# Substitution by substitution: a nanobody against a Brevibacterium casei protein

The target is a glyoxalase/fosfomycin resistance/dioxygenase domain-containing protein from Brevibacterium casei.

Target sequence: MPVSPHVFISGGQCAAAFERYRDILGGDLTIALAKDAPPEARMPGAPEDSVMHAELDLGDSRIMGADDPTGTGDAMTGVALFYAAPDPEVAKRIFDVLAEGGEVQMPFAPTFWSAGFGACIDQFGVPWMIDTTQEPAPQ

Starting nanobody, numbered sequentially along the chain: QVQLVESGGGLVQAGGSLRLSCAASGFTIKNNVMYWYRQAPGKEREWVAAIVELFGLTEYADSVKGRFTISRDNAKNTVYLQMNSLKPEDTAVYYCYVYYDDEYWGQGTQVTVSA

Predicted structure:
């Protein structure tokens, strides 16, 4: 079984985040809400629409997440979700949409190792690195 | 406007050293991959070195590994190329380069290494 990333999303935004990731990347989204748990298993005080588990199945990989149970949300540092698109135009489009409302760490551009690469933190605080599988042109 | 201005070139004997500088304006070098290229007479421009702060990486062309060191000073918005153990085949115009929203090149600085 492959290793799959699991992220905690702050501010009750996990459902919105994973719906956006599905819209950008495709795949099959599954969301389990607190109200879908048996009453005796529900966390006291958890909102009914709190996401206990989200999973975006991309075929070869998956992304998992949940609403941050602490409600305060620590920054995600030292990690990033990595996604490679088939060509630099597609990769740039994905990067630009993920970066909306967030912070660009490294602008999307051709580099010595990639036909197009960029790094950002999205509006939900999730860090991304977007690459291109098409080989860079000879420099 | 984005500008790159190289300096520090000159004439040096083989085995000597030079340090090139690239002063950048109109953007912040910290978040961008910064490059050195060179072009010898009659040859195509070739990549020499790159520095990537996000990954803490420096990379070099095989022809200069162990002799050249790329570095930067973010406070001065300046990239450097320390060139040691220079050889006559290092003779070229050296260019600073960035892909920011388009390609930007400096005007270059001449390095001439005498035998």
């Amino acid at each position: 079984m492959p290793v799959s990333p699991h992220v905690f999303i702050s501010g009750g935004q996990c459902a919105a985040a994973f719906e956006r990731y599905r819209d950008i990347l495709g795949g099959d989204l599954t969301i389990a809400l607190a109200k879908d748990a048996p009453p005796e298993a529900r966390m006291p005080g958890a909102p009914e629409d709190s996401v206990m588990h989200a999973e975006l199945d991309l075929g070869d990989s998956r992304i998992m997440g949940a609403d941050d149970p602490t409600g305060t949300g620590d920054a995600m540092t030292g990690v990033a979700l990595f996604y490679a698109a088939p060509d630099p135009e597609v990769a740039k489009r994905i990067f630009d949409v993920l970066a909306e409302g967030g912070e660009v760490q490294m602008p999307f551009a051709p580099t010595f190792w990639s036909a197009g690469f960029g790094a950002c933190i999205d509006q939900f605080g999730v860090p991304w690195m977007i690459d291109t599988t098409q080989e860079p042109a000879p420099q | 406007q984005v500008q790159l201005v190289e300096s520090g070139g000159g004439l040096v004997q083989a085995g000597g050293s030079l340090r090139l500088s690239c002063a950048a304006s109109g953007f912040t070098i910290k978040n961008n991959v910064m490059y050195w290229y060179r072009q010898a007479p009659g040859k195509e421009r070739e990549w020499v070195a790159a520095i990537v702060e996000l990954f803490g990486l420096t990379e070099y062309a095989d022809s200069v590994k162990g002799r050249f060191t790329i570095s930067r000073d973010n406070a001065k918005n300046t990239v450097y190329l320390q060139m040691n153990s220079l050889k006559p085949e290092d003779t070229a115009v050296y260019y600073c380069y960035v892909y920011y929203d388009d390609e930007y090149w400096g005007q270059g600085t001449q390095v001439t290494v005498s035998a």

The structures and binding effects described here, however plausible, are computed predictions and not measurements.

## N31R/N32Y

The first mutant replaces neighbouring asparagines in the binder's CDR1. N31 only grazes target Q105, M106 and P107, and N32 just brushes P107.

Q: True or false: N31R/N32Y is predicted to bind less tightly than the starting design.

A: False; it is predicted to bind more tightly and becomes the parent, the design on which further substitutions are made. R31 hydrogen-bonds to the backbone of target V104 and rests against Q105 and P107, while Y32 also settles on P107. The larger side chains probably fill space the asparagines leave open, and aromatic rings pair well with proline, though the two contributions cannot be separated.

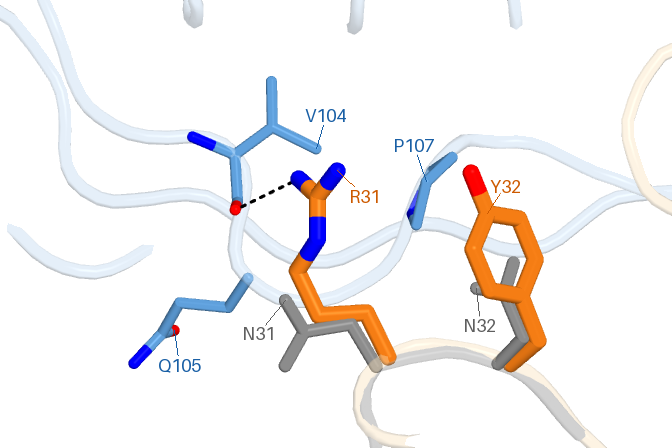
N31R/N32Y, with old side chains in gray, new ones in orange and target V104, Q105 and P107 in blue. Here and below, any dashes link polar atoms that lie close in one sampled model; a bond that most other predictions lack is treated as absent in the text.

## V33S/L57I

Binder V33, in CDR1, sits against target F112 and W113. L57, in CDR2, makes only glancing contact with F112.

Q: Is V33S/L57I a predicted upgrade over the parent?

A: No, it's a large predicted downgrade, and the parent stays. The mutant has no reliable modelled pose, so its contacts are unknown. A small polar serine plausibly suits those aromatic rings less well than valine, but L57I may share the blame.

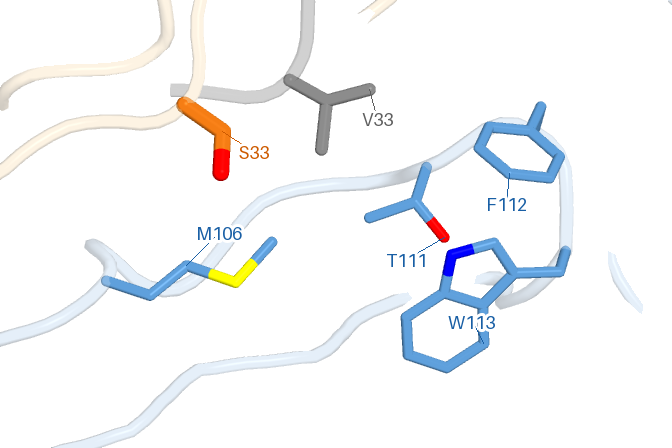
V33S beside target M106, T111, F112 and W113.

## F55P

In the binder's CDR2, F55 nestles against a hydrophobic patch formed by target W113, F117 and M129.

Q: Is F55P expected to make the nanobody a weaker binder?

A: Yes, far weaker in the prediction, so F55 is kept. No convincing bound arrangement emerges. Proline lacks the reach of a phenyl ring and restricts the backbone, so it may both vacate the patch and distort the loop.

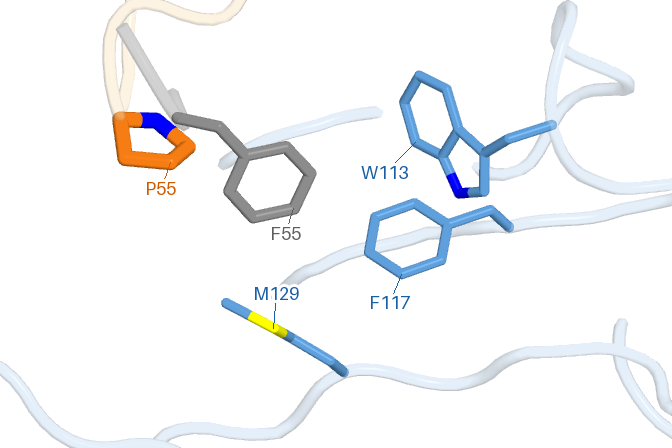
F55P laid onto the parent's pose, with target W113, F117 and M129.

## F55Y

This substitution adds a hydroxyl to the same binder ring, the one touching target W113, F117 and M129.

Q: Is F55Y predicted to bind less or more avidly than the parent?

A: Much less avidly, by computation, and it is dropped. The mutant cannot be placed on the target with confidence. One reading is that the ring's tip lies in a snug, nonpolar spot, with neither room nor a hydrogen-bond partner for a hydroxyl.

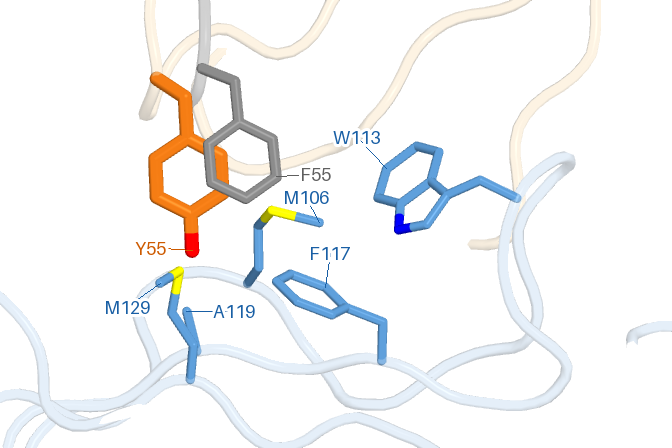
F55Y among target M106, W113, F117, A119 and M129.

## V52S

Binder V52, also in CDR2, tucks against target M106, F112 and W113.

Q: Is V52S likely to strengthen binding?

A: No, it is predicted to weaken binding sharply, and valine stays. There is no trustworthy pose to inspect. Serine probably removes nonpolar surface from the middle of a hydrophobic cluster, leaving a hydroxyl that is costly to bury.

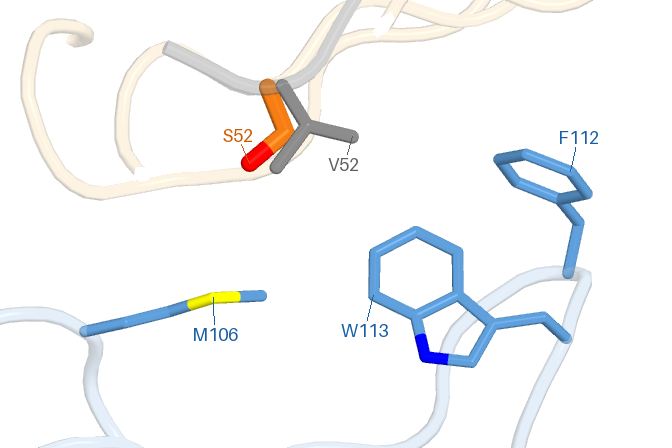
V52S with target M106, F112 and W113.

## Y35V/L57Y

Binder Y35, in CDR1, leans on target F112 and hydrogen-bonds to its backbone. Binder L57 hardly reaches that same residue.

Q: True or false: Y35V/L57Y would outperform the parent in predicted binding.

A: False, it is predicted to underperform badly, and the parent stands. Its position on the target is uncertain. Valine cannot supply tyrosine's side-chain hydrogen bond, which is a likely cost, although a bulky ring at 57 could also interfere.

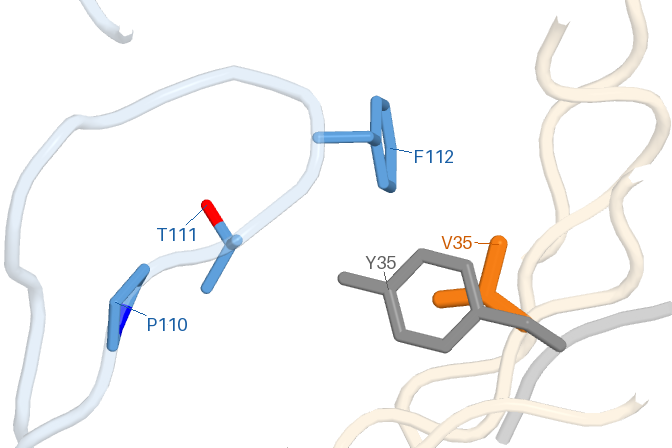
Y35V near target P110, T111 and F112.

## R31I/D101E

Binder R31 hydrogen-bonds to the backbone of target V104 and lies along Q105 and P107. D101, in CDR3, has no lasting contact with the target.

Q: True or false: R31I/D101E is computed to bind less tightly than the parent.

A: False; its computed binding is tighter, and both substitutions carry forward. I31 gives up the hydrogen bond but still meets Q105 and P107, while E101 forms no steady contact. Isoleucine may provide the packing without the cost of confining a flexible, charged arginine. An indirect contribution from D101E cannot be excluded.

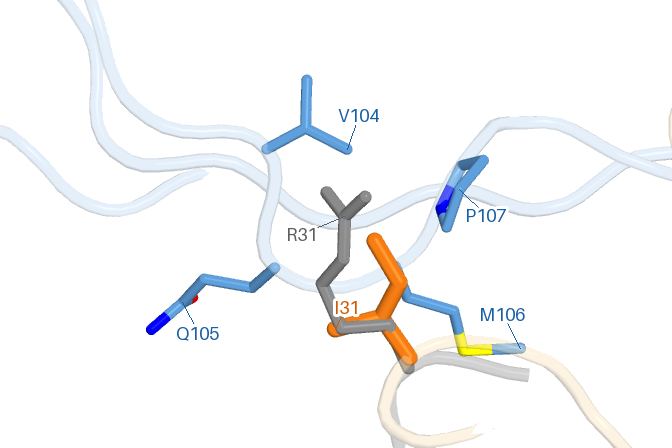
R31I alongside target V104, Q105, M106 and P107.

## L54F

In the parent, CDR2 residue L54 touches Q105 and M106 on a strand of the target.

Q: Is L54F an upgrade for predicted binding?

A: Yes, it's a predicted upgrade, and this mutant is the new parent. F54 keeps the leucine's contacts and also reaches target A119 and M129. The gain belongs to this lone substitution, probably because the larger ring covers more of the hydrophobic surface next to binder F55.

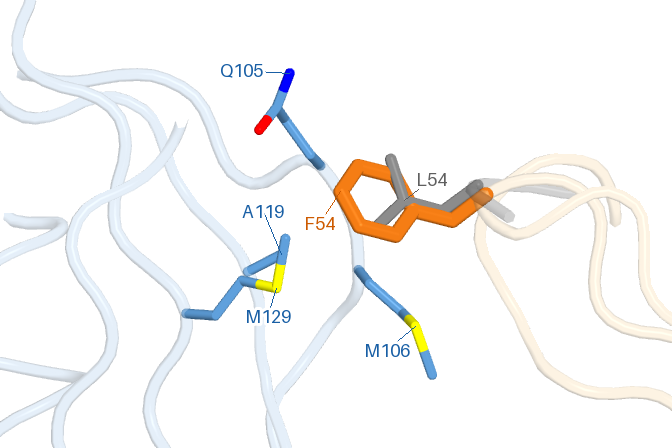
L54F with target Q105, M106, A119 and M129.

## Y32F/V33Y

Binder Y32 rests on target P107, and in the current parent V33 sits against target W113.

Q: Does Y32F/V33Y make the nanobody a weaker binder in the model?

A: Yes, modelled binding is far weaker, and neither substitution is kept. No dependable pose is found. Crowding by the much larger tyrosine at 33 seems a likely cause, but the loss of the hydroxyl at 32 is not tested separately.

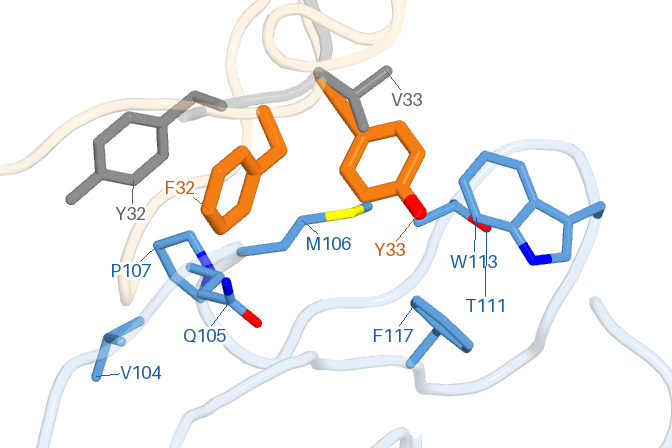
Y32F/V33Y overlaid on the parent's pose, with target residues including M106, P107, T111 and W113.

## D102E

Binder D102, in CDR3, makes no persistent contact with the target. Glutamate keeps its charge and adds a methylene group.

Q: Should we expect D102E to bind less or more avidly than the parent?

A: About equally avidly, by prediction, so the parent keeps D102. E102 does not engage the target either, which is presumably why the extra length matters so little.

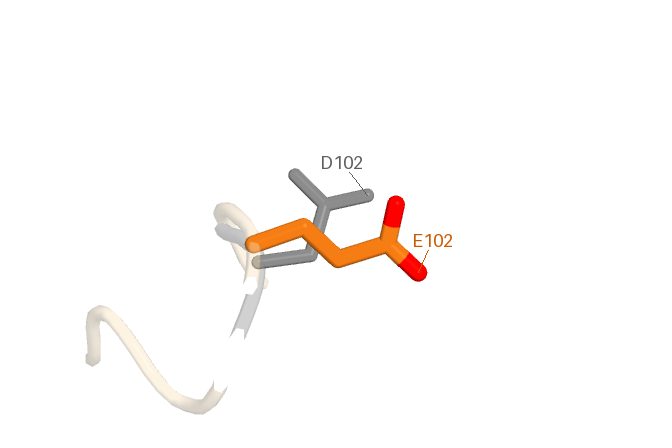
D102E, with no target residue close enough to draw.

## Y32L/Y99L

Both of these binder tyrosines lie against target prolines: Y32 on P107, and Y99, in CDR3, on P110 and its neighbour A109.

Q: Is Y32L/Y99L likely to strengthen binding?

A: No, predicted binding falls steeply, and both tyrosines stay. The complex is too uncertain for contacts to be read. Branched leucine may be a poor replacement for a flat ring against proline, though either position could account for the loss.

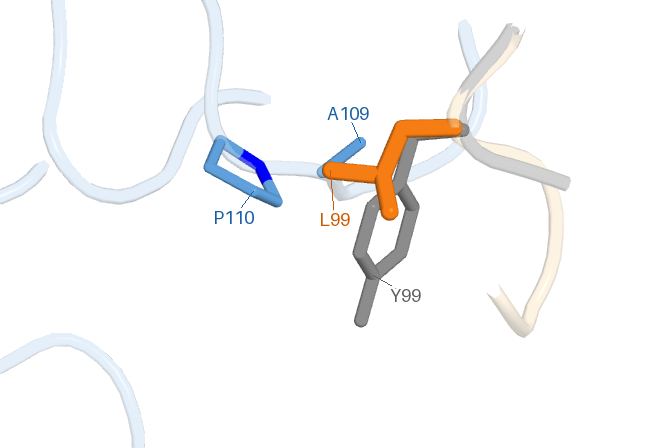
Y99L placed on the parent's pose, beside target A109 and P110.

## V33Y/E59I

Binder V33 contacts target W113, while E59, in CDR2, lies against target F112.

Q: True or false: V33Y/E59I is expected to outperform the parent in binding.

A: False, it is expected to fall far short and is set aside. It has no well-defined placement on the target. Both mutants carrying V33Y fare poorly, which suggests limited room at 33, but each has a second substitution and E59I may do harm of its own.

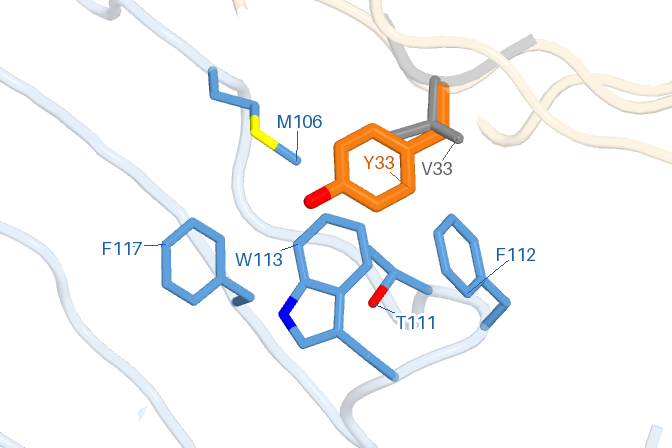
V33Y superposed on the parent's pose, with target M106, T111, F112, W113 and F117.

## Y99F

This substitution removes the hydroxyl from binder Y99, which covers target A109 and P110.

Q: True or false: Y99F is predicted to bind less tightly than the parent.

A: False; predicted binding is roughly equal, and the parent retains Y99. F99 touches A109 and P110 as the tyrosine does, suggesting that the ring does the work. Unlike at binder position 55, the hydroxyl seems to make little difference.

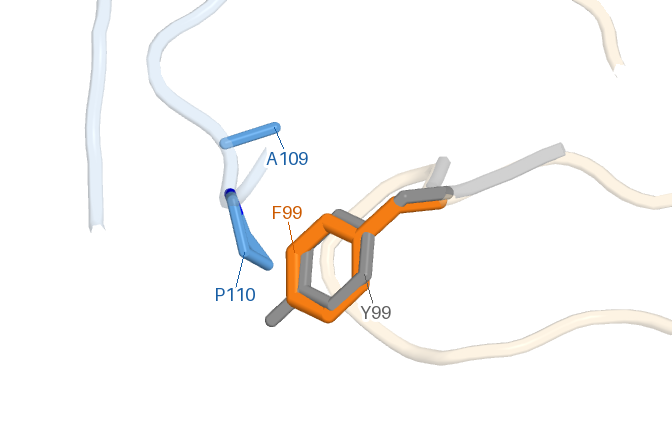
Y99F next to target A109 and P110.

## I31V/Y99K

Binder I31 presses against target Q105 and P107, and binder Y99 against target A109 and P110.

Q: Is I31V/Y99K a computed upgrade over the parent?

A: No, it's a major computed downgrade and is discarded. V31 keeps the same partners, whereas K99 holds on to P110 but loses A109. That points toward the exchange of a ring for a flexible, charged chain, though the smaller valine may also cost something.

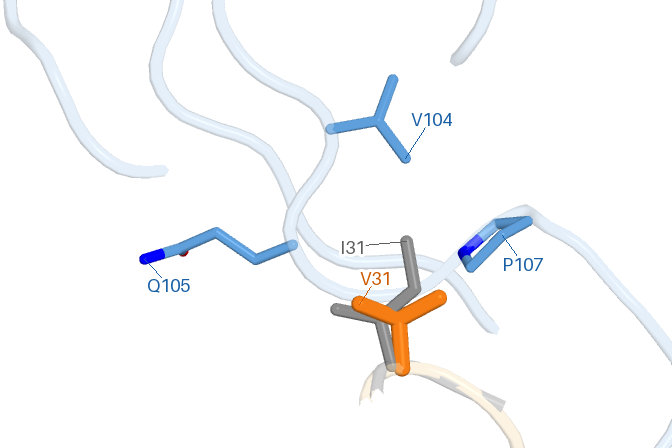
I31V beside target V104, Q105 and P107.

## I31N/F54L

Here two binder positions return to their starting residues. I31 touches target Q105 and P107, and F54 spans target Q105, M106, A119 and M129.

Q: Is I31N/F54L predicted to be a weaker binder than the parent?

A: Yes, it is predicted to be much weaker, so I31 and F54 remain. N31 keeps only Q105, and L54 only M106. The loss probably reflects reduced nonpolar packing at both sites, in line with the earlier gain from L54F alone.

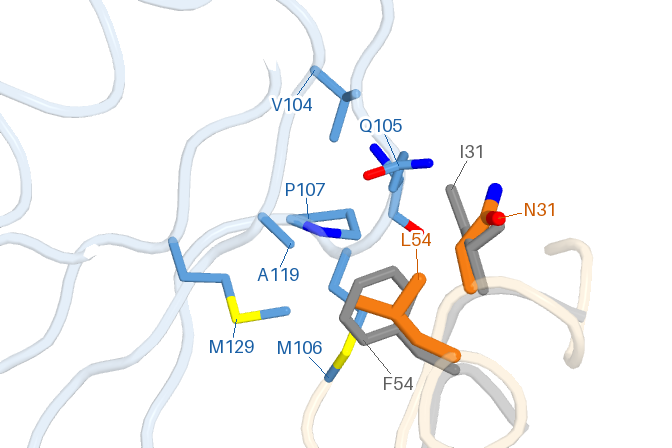
I31N/F54L with target V104, Q105, M106, P107, A119 and M129.

## Y35E/Y99L

Binder Y35 holds target F112 through packing and a hydrogen bond to its backbone. Binder Y99 lies over target A109 and P110.

Q: Does Y35E/Y99L bind less or more avidly than the parent in the model?

A: Far less avidly, as modelled, and the parent is unchanged. E35 has no stable contact with the target, and L99 reaches only P110. Both changes loosen contact with the same target loop, so both may contribute.

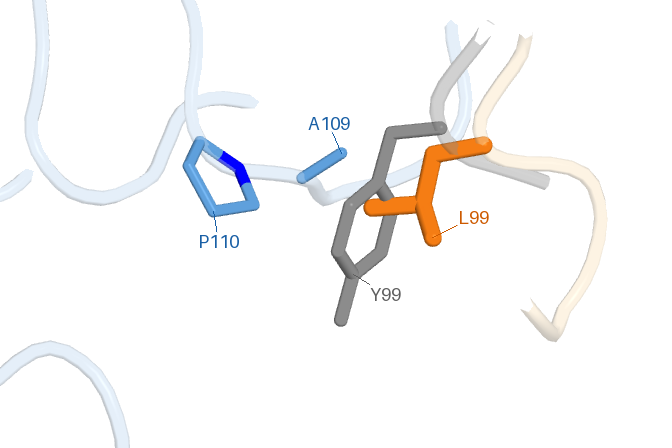
Y99L near target A109 and P110.

## V33I/Y35H

Binder V33 abuts target W113, and nearby Y35 lies against target F112 while hydrogen-bonding to its backbone.

Q: Is V33I/Y35H likely to strengthen binding?

A: No, it is predicted to weaken binding greatly and is not kept. I33 touches target M106 and T111 as well as W113, and binder F55 gains contact with M106. H35, however, loses the hydrogen bond and only skims F112. That loss may outweigh the added packing, or isoleucine may crowd its site; a wider set of contacts need not mean a better fit.

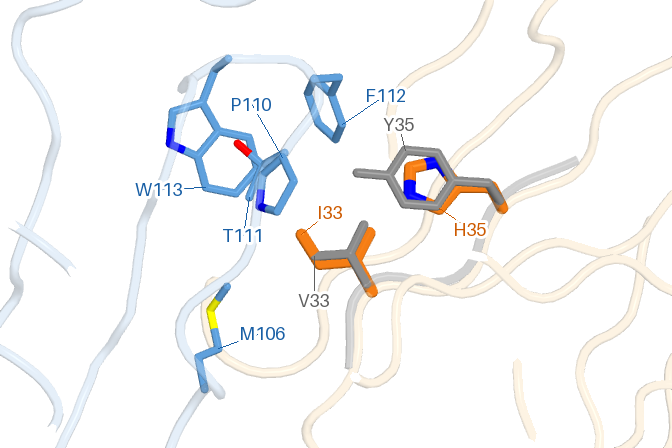
V33I/Y35H with target M106, P110, T111, F112 and W113.

## The final design: N31I/N32Y/L54F/D101E

The best design overall is the parent established by L54F, which differs from the start by N31I/N32Y/L54F/D101E. It is predicted to bind far better than the starting nanobody, with moderate confidence in the modelled interface.

Final sequence: QVQLVESGGGLVQAGGSLRLSCAASGFTIKIYVMYWYRQAPGKEREWVAAIVEFFGLTEYADSVKGRFTISRDNAKNTVYLQMNSLKPEDTAVYYCYVYYEDEYWGQGTQVTVSA

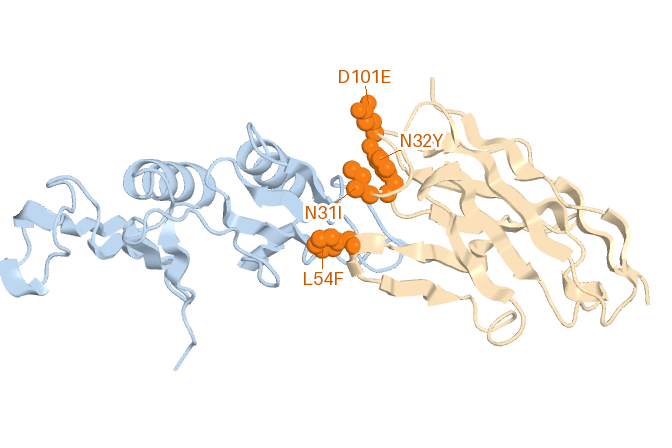
The whole final complex, with the target in pale blue, the binder in pale orange and the N31I/N32Y/L54F/D101E side chains as orange spheres.

## What this target wants from a binder

The predictions favor closely fitted hydrophobic and aromatic side chains. In CDR2, that means valine at 52 against target M106, F112 and W113, phenylalanine at 54 reaching A119 and M129, and phenylalanine at 55 against W113, F117 and M129.

In CDR1, they favor isoleucine at 31 and tyrosine at 32 around target P107, a compact valine at 33 beside W113, and tyrosine at 35 to hydrogen-bond with the F112 backbone. These preferences are less certain because they come from paired substitutions. In CDR3, position 99 appears to need a ring over target A109 and P110, and either tyrosine or phenylalanine serves.

Binder A50 and E59 also contact target F112, and framework W47 meets target Q139, but none is tested alone. Binder positions 101 and 102 make no steady contact.

The predictions argue against serine at 52 and against proline or even tyrosine at 55. More tentatively, they disfavor shrinking or enlarging V33, replacing Y35, and removing the ring at 99.